Redesigning a nanobody against a recombinase family protein

The target is a recombinase family protein from Pseudomonadota, possibly a single domain of it: MAKIIGYARVSTNDQNLDLQIDALKKDGCTKRNIFLDKVSGTKKDRPGLEACLAILEPGDTLLVSRRFH

The starting nanobody, numbered sequentially along its chain, is: QVQLVESGGGPVEAGGSLRLSCAASGRTFLIEAMAWFRQAPGKEREFLSVLGWETGDTSIADSVKGRFTMSRDPAKITVYLQMNGLKPEDTAVYYCAALRLPPDRKLSSLVLIADWGQGTQVTVSS

All structures and binding effects here are computed predictions, not measurements.

What happens when the binder takes Ile113Lys in CDR3? Predicted affinity rises. Isoleucine has no lasting contact, whereas lysine lies against the target's Thr61 and hydrogen bonds to it, so a long polar side chain seems to suit this spot. The variant becomes the template, the best design so far, on which further mutations are made.

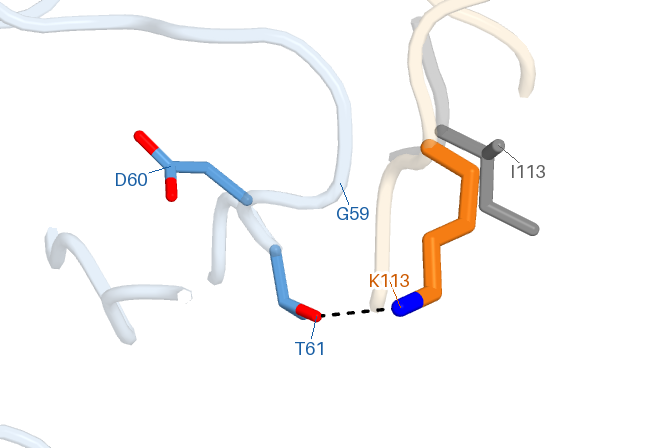
Ile113Lys near target Gly59, Asp60 and Thr61, with the old side chain gray, the new one orange and target residues blue. Throughout, dashed lines are the polar contacts of just the one model drawn; the discussion ignores those that don't recur across predictions.

How does Leu99Arg, also in CDR3, fare? It is predicted to bind far worse and is dropped. Leucine rests against the target's Phe68, but the arginine variant cannot be placed reliably. A charge is probably costly in such a hydrophobic setting.

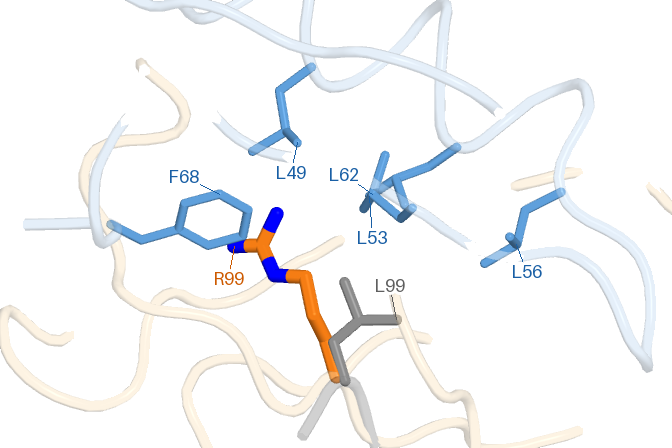
Leu99Arg laid onto the template's pose, among target Leu49, Leu53, Leu56, Leu62 and Phe68.

What about Glu32Leu in CDR1 with Lys113Thr in CDR3? Predicted binding is far weaker. In the template, binder Glu32 forms a salt bridge with target Arg67 and a hydrogen bond to the backbone of target Phe68, while binder Lys113 bonds to target Thr61. Replacing both may remove too much, but the variant has no trustworthy model, and neither mutation can be blamed alone.

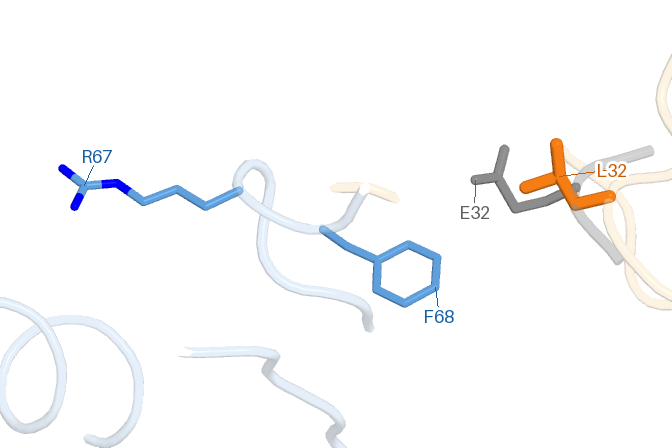
Glu32Leu beside target Arg67 and Phe68.

What do Ser108Gly and Leu110Lys do in CDR3? Predicted affinity holds level, so the template stays. Serine only grazes target Ala23 and Asp27, leaving glycine little to lose. Lysine keeps leucine's backbone hydrogen bond to target Val64, though it brings a positive charge near the target's Arg67. That bond needs no particular side chain, which may explain the tolerance.

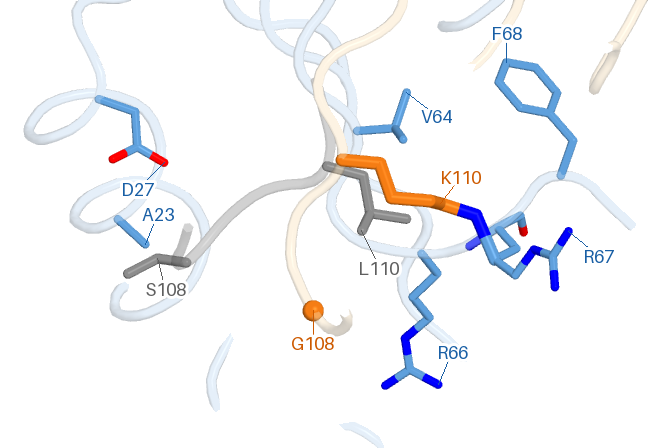
Leu110Lys and Ser108Gly with target Ala23, Asp27, Val64 and Arg67.

How does CDR3 respond to Leu112Phe? Predicted affinity falls. Leucine fits against target Leu62, Val64 and Phe68. Phenylalanine keeps the backbone bond to Leu62 but loses Phe68, as does binder Ala33, and binder Glu32 loses its salt bridge. The larger ring seems to disturb the fit around it.

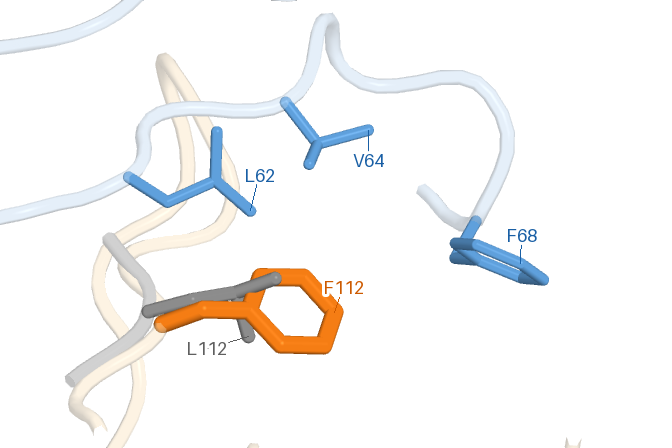
Leu112Phe among target Leu62, Val64 and Phe68.

And Leu112His at the same position? This mutation is also expected to reduce affinity. Histidine touches the same target residues as leucine, though binder Ser109 loses its backbone bond to target Asp27. A polar ring is probably a poor match for these hydrophobic neighbors, and leucine stays.

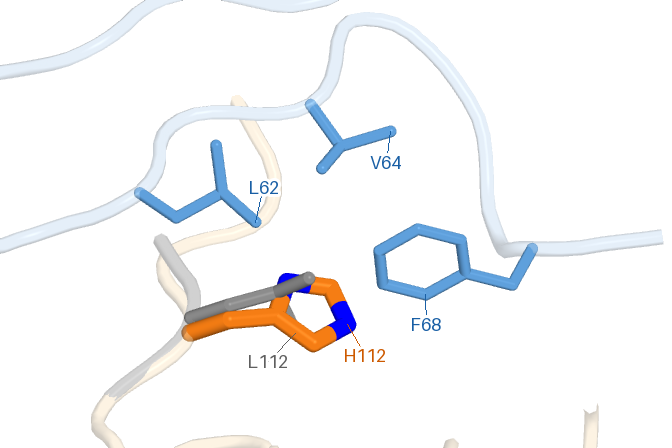
Leu112His among target Leu62, Val64 and Phe68.

What comes of combining Leu107Tyr, Ser109Val and Leu110Pro in CDR3? Predicted binding is about the same, and none is kept. Tyrosine loses leucine's faint touch on target Asp27, valine trades serine's hydrogen bonds to Asp27 for contact with target Val64, and proline preserves the backbone bond to Val64. These changes may be small or may cancel.

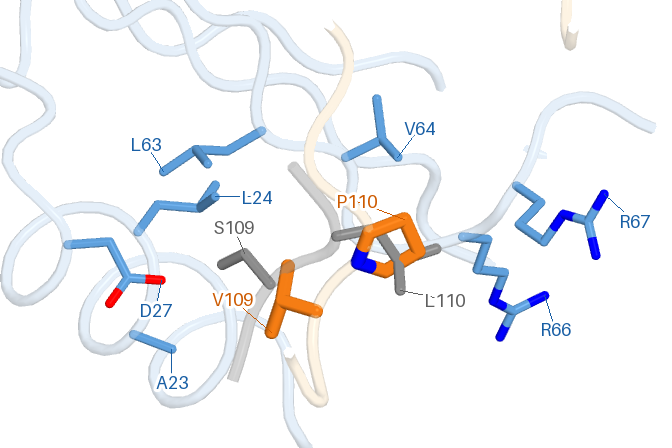
Leu110Pro and Ser109Val near target Asp27, Val64 and Arg67.

What if CDR2 takes Glu54Asn, Asp57Leu and Ser59Lys? The variant is predicted to bind worse, and its placement is uncertain. In the template, binder Glu54 skims target His69, binder Asp57 has no stable partner, and binder Ser59 hydrogen bonds to target Glu50. Losing that bond is a plausible cost, although the mutations are not tested separately.

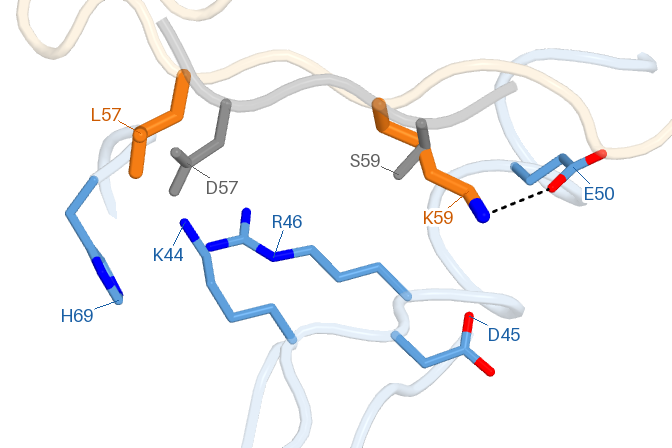
Ser59Lys and Asp57Leu with target Lys44, Arg46 and Glu50.

How do Val50Leu in CDR2 and Leu110Ser in CDR3 work together? Predicted affinity falls. The new leucine adds target Leu49 to valine's contact with target Leu53. Serine keeps the backbone bond but gives up packing against target Val64, Arg66 and Arg67, and binder Glu32 loses its salt bridge. The losses appear to outweigh the gain.

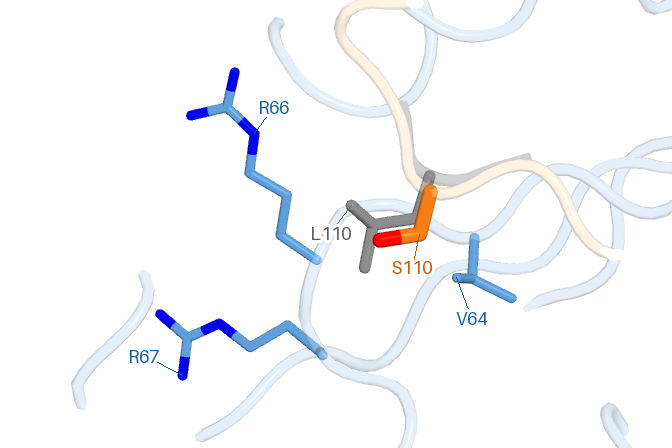
Leu110Ser beside target Val64, Arg66 and Arg67.

What follows from Glu32Ile and Ala33Leu in CDR1? Predicted affinity barely moves, and the template stands. Isoleucine gives up glutamate's hold on target Arg67 and Phe68, and leucine only brushes target Leu49, whereas alanine meets Phe68. New contacts elsewhere may compensate: binder Asp57 forms a salt bridge with target Lys44, and binder Leu99 reaches target Leu62.

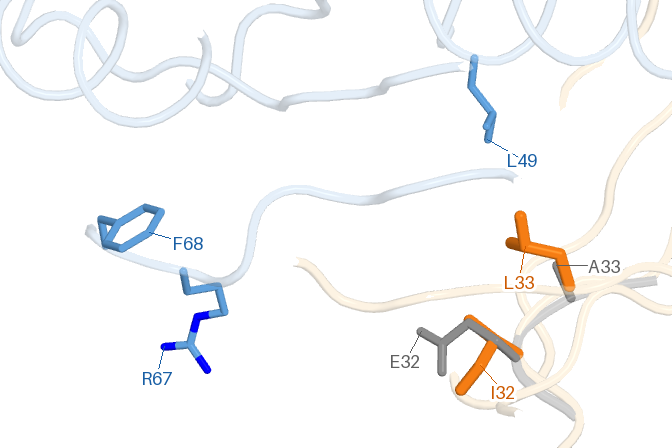
Glu32Ile and Ala33Leu with target Leu49, Arg67 and Phe68.

What does Ala33Asp do in the same loop? Predicted binding is weaker. Aspartate gains a salt bridge to target Arg46 but loses alanine's contact with target Phe68, and binder Thr55 parts from target His69. The ion pair apparently does not repay placing a charge beside a hydrophobic patch.

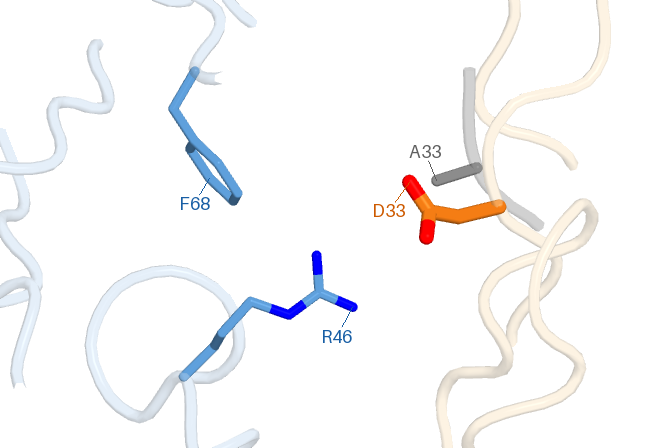
Ala33Asp with target Arg46 and Phe68.

How does Thr55His in CDR2 compare? It is predicted to bind about equally well and is not adopted. Histidine lies against target His69 just as threonine does. A salt bridge appears between binder Asp57 and target Arg46, with no evident benefit.

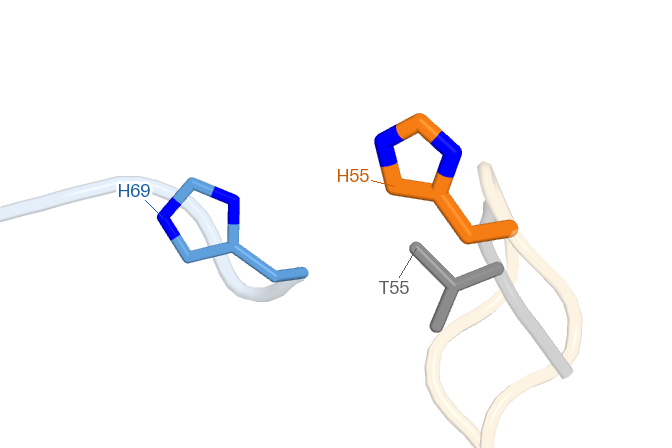
Thr55His beside target His69.

And Thr55Gln? Again, predicted affinity is essentially unchanged. Glutamine also keeps the contact with target His69, suggesting that various polar side chains serve here. Threonine remains.

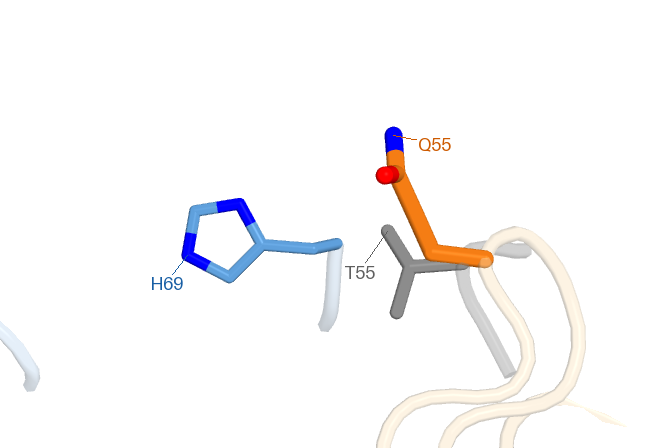
Thr55Gln beside target His69.

What happens with Gly52Ile in CDR2 and Leu107Tyr in CDR3? The pair is expected to enhance affinity, and both enter the template. Isoleucine reaches target Arg46 and Phe68, where glycine has no side chain to offer. Tyrosine now settles against target Asp27 and Leu63, whereas leucine only grazes Asp27. Both plausibly fill unused space, so the credit cannot be divided.

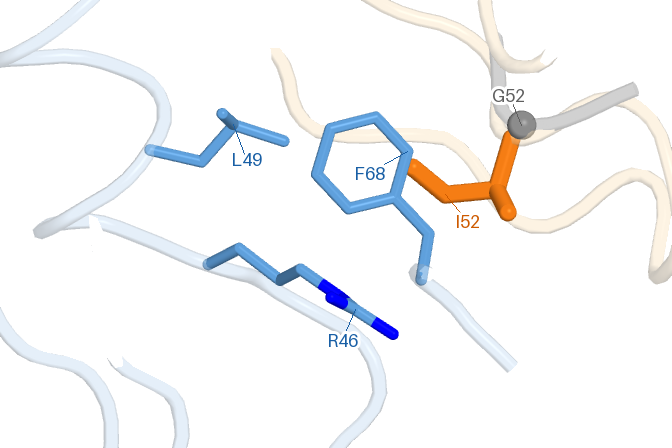
Gly52Ile among target Arg46, Leu49 and Phe68.

What if that CDR2 position then takes Ile52His? Predicted affinity falls sharply. Histidine only skims target Arg46, Leu49 and Phe68. Binder Glu32 also loses its salt bridge, and binder Val50 its contact with Leu49. The site seems to prefer isoleucine's branched hydrophobic shape to a flat polar ring.

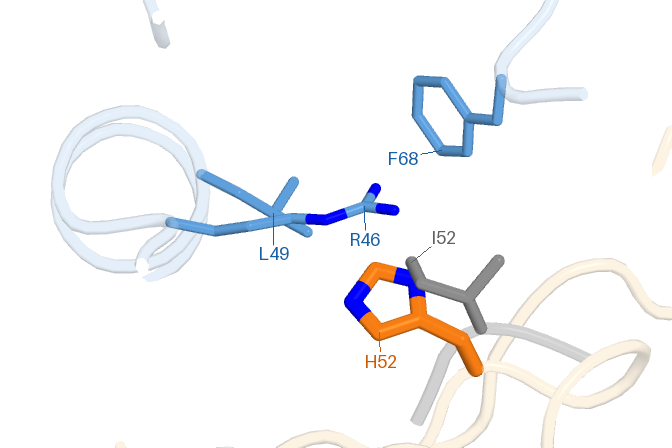
Ile52His among target Arg46, Leu49 and Phe68.

How does Leu110Trp in CDR3 turn out? Predicted binding is much the same, so leucine stays. Tryptophan retains the backbone bond to target Val64 and contact with Val64 and Arg66, but leaves target Arg67. Extra bulk seems to buy nothing here.

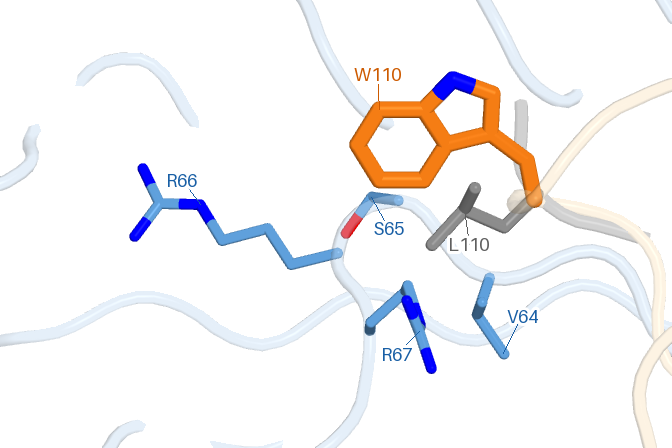
Leu110Trp along target Val64, Ser65, Arg66 and Arg67.

What does Ala33Leu in CDR1 do on its own? Predicted affinity rises, and the mutation is kept. Leucine holds alanine's contact with target Phe68 and extends to target Leu49, while binder Leu99 shifts from Phe68 to target Leu56 and Leu62. Fuller coverage of the hydrophobic patch is the likely reason. Its earlier pairing with Glu32Ile may have masked the benefit, though the template has also changed since.

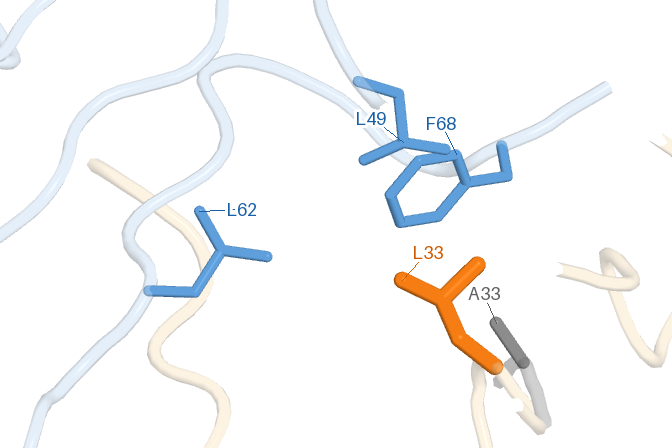
Ala33Leu among target Leu49, Leu62 and Phe68.

What about Pro102Ser, Lys106Arg and Leu110Pro together in CDR3? The variant is predicted to bind better and becomes the template. Position 102 has no lasting contact before or after, arginine gains a light touch on target Asp27, and the new proline keeps leucine's contacts with target Val64 and Arg67. Nearby, binder Leu101 meets Arg67, binder Leu112 meets Val64, and binder Glu32 bonds to the backbone of target Phe68. The loop may be better seated, but no single mutation can claim the gain.

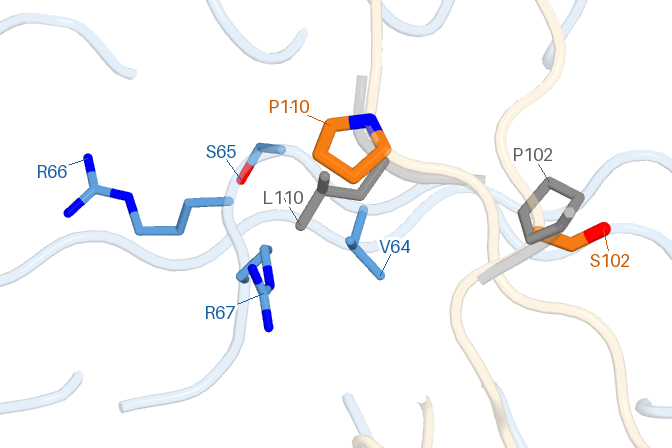
Leu110Pro and Pro102Ser with target Val64, Ser65, Arg66 and Arg67.

What does Ser109Tyr bring to CDR3? Predicted affinity stays about level, and serine is retained. Tyrosine spreads over target Gln20, Ala23, Leu24, Val64 and Ser65 but gives up serine's hydrogen bonds to target Asp27, and binder Asp57 loses its salt bridge to target Lys44. Broader contact seems only to offset the lost polar bonds.

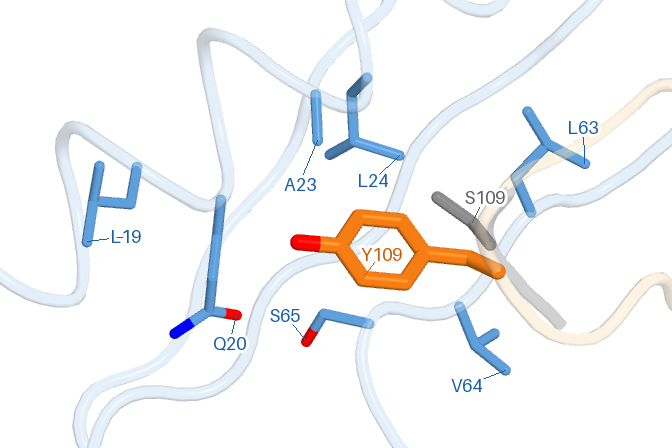
Ser109Tyr among target Gln20, Ala23, Leu24, Val64 and Ser65.

The best design overall carries Ala33Leu, Gly52Ile, Pro102Ser, Lys106Arg, Leu107Tyr, Leu110Pro and Ile113Lys. It is predicted to bind far better than the start, with a confidently modeled interface. Its sequence is: QVQLVESGGGPVEAGGSLRLSCAASGRTFLIELMAWFRQAPGKEREFLSVLIWETGDTSIADSVKGRFTMSRDPAKITVYLQMNGLKPEDTAVYYCAALRLSPDRRYSSPVLKADWGQGTQVTVSS

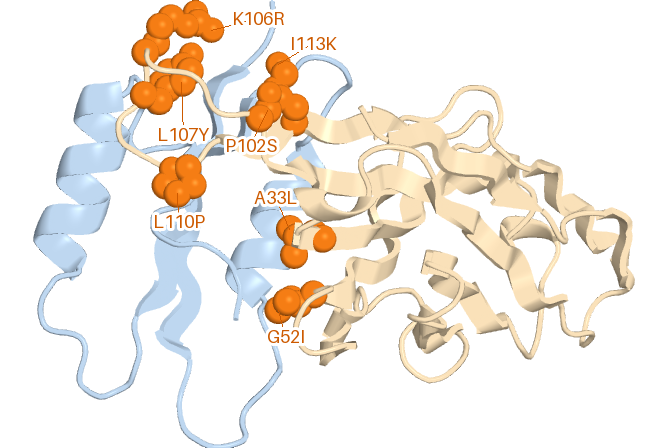
The final complex, with the target pale blue, the binder pale orange and side chains that differ from the start as orange spheres.

The predictions favor a binder that covers the target's hydrophobic face, around Leu49, Leu53, Leu62 and Phe68, with aliphatic side chains: leucine at binder positions 33, 99 and 112 and isoleucine at 52. Framework residues Phe37, Phe47 and Trp116 extend that cover. Binder positions 110 and 112 pair backbone to backbone with the target strand at Val64 and Leu62, with proline among several residues tolerated at 110, while binder Tyr107 rests against target Leu63.

Around this core, the predictions favor polar partners: binder Glu32 for target Arg67, binder Asp57 for target Lys44, binder Ser59 for target Glu50, binder Ser108 and Ser109 for target Asp27, and binder Lys113 for target Thr61. They disfavor aspartate at binder position 33, arginine at 99, histidine at 52 and either ring tried at 112, and they show no reward for simply adding bulk at 55, 109 or 110.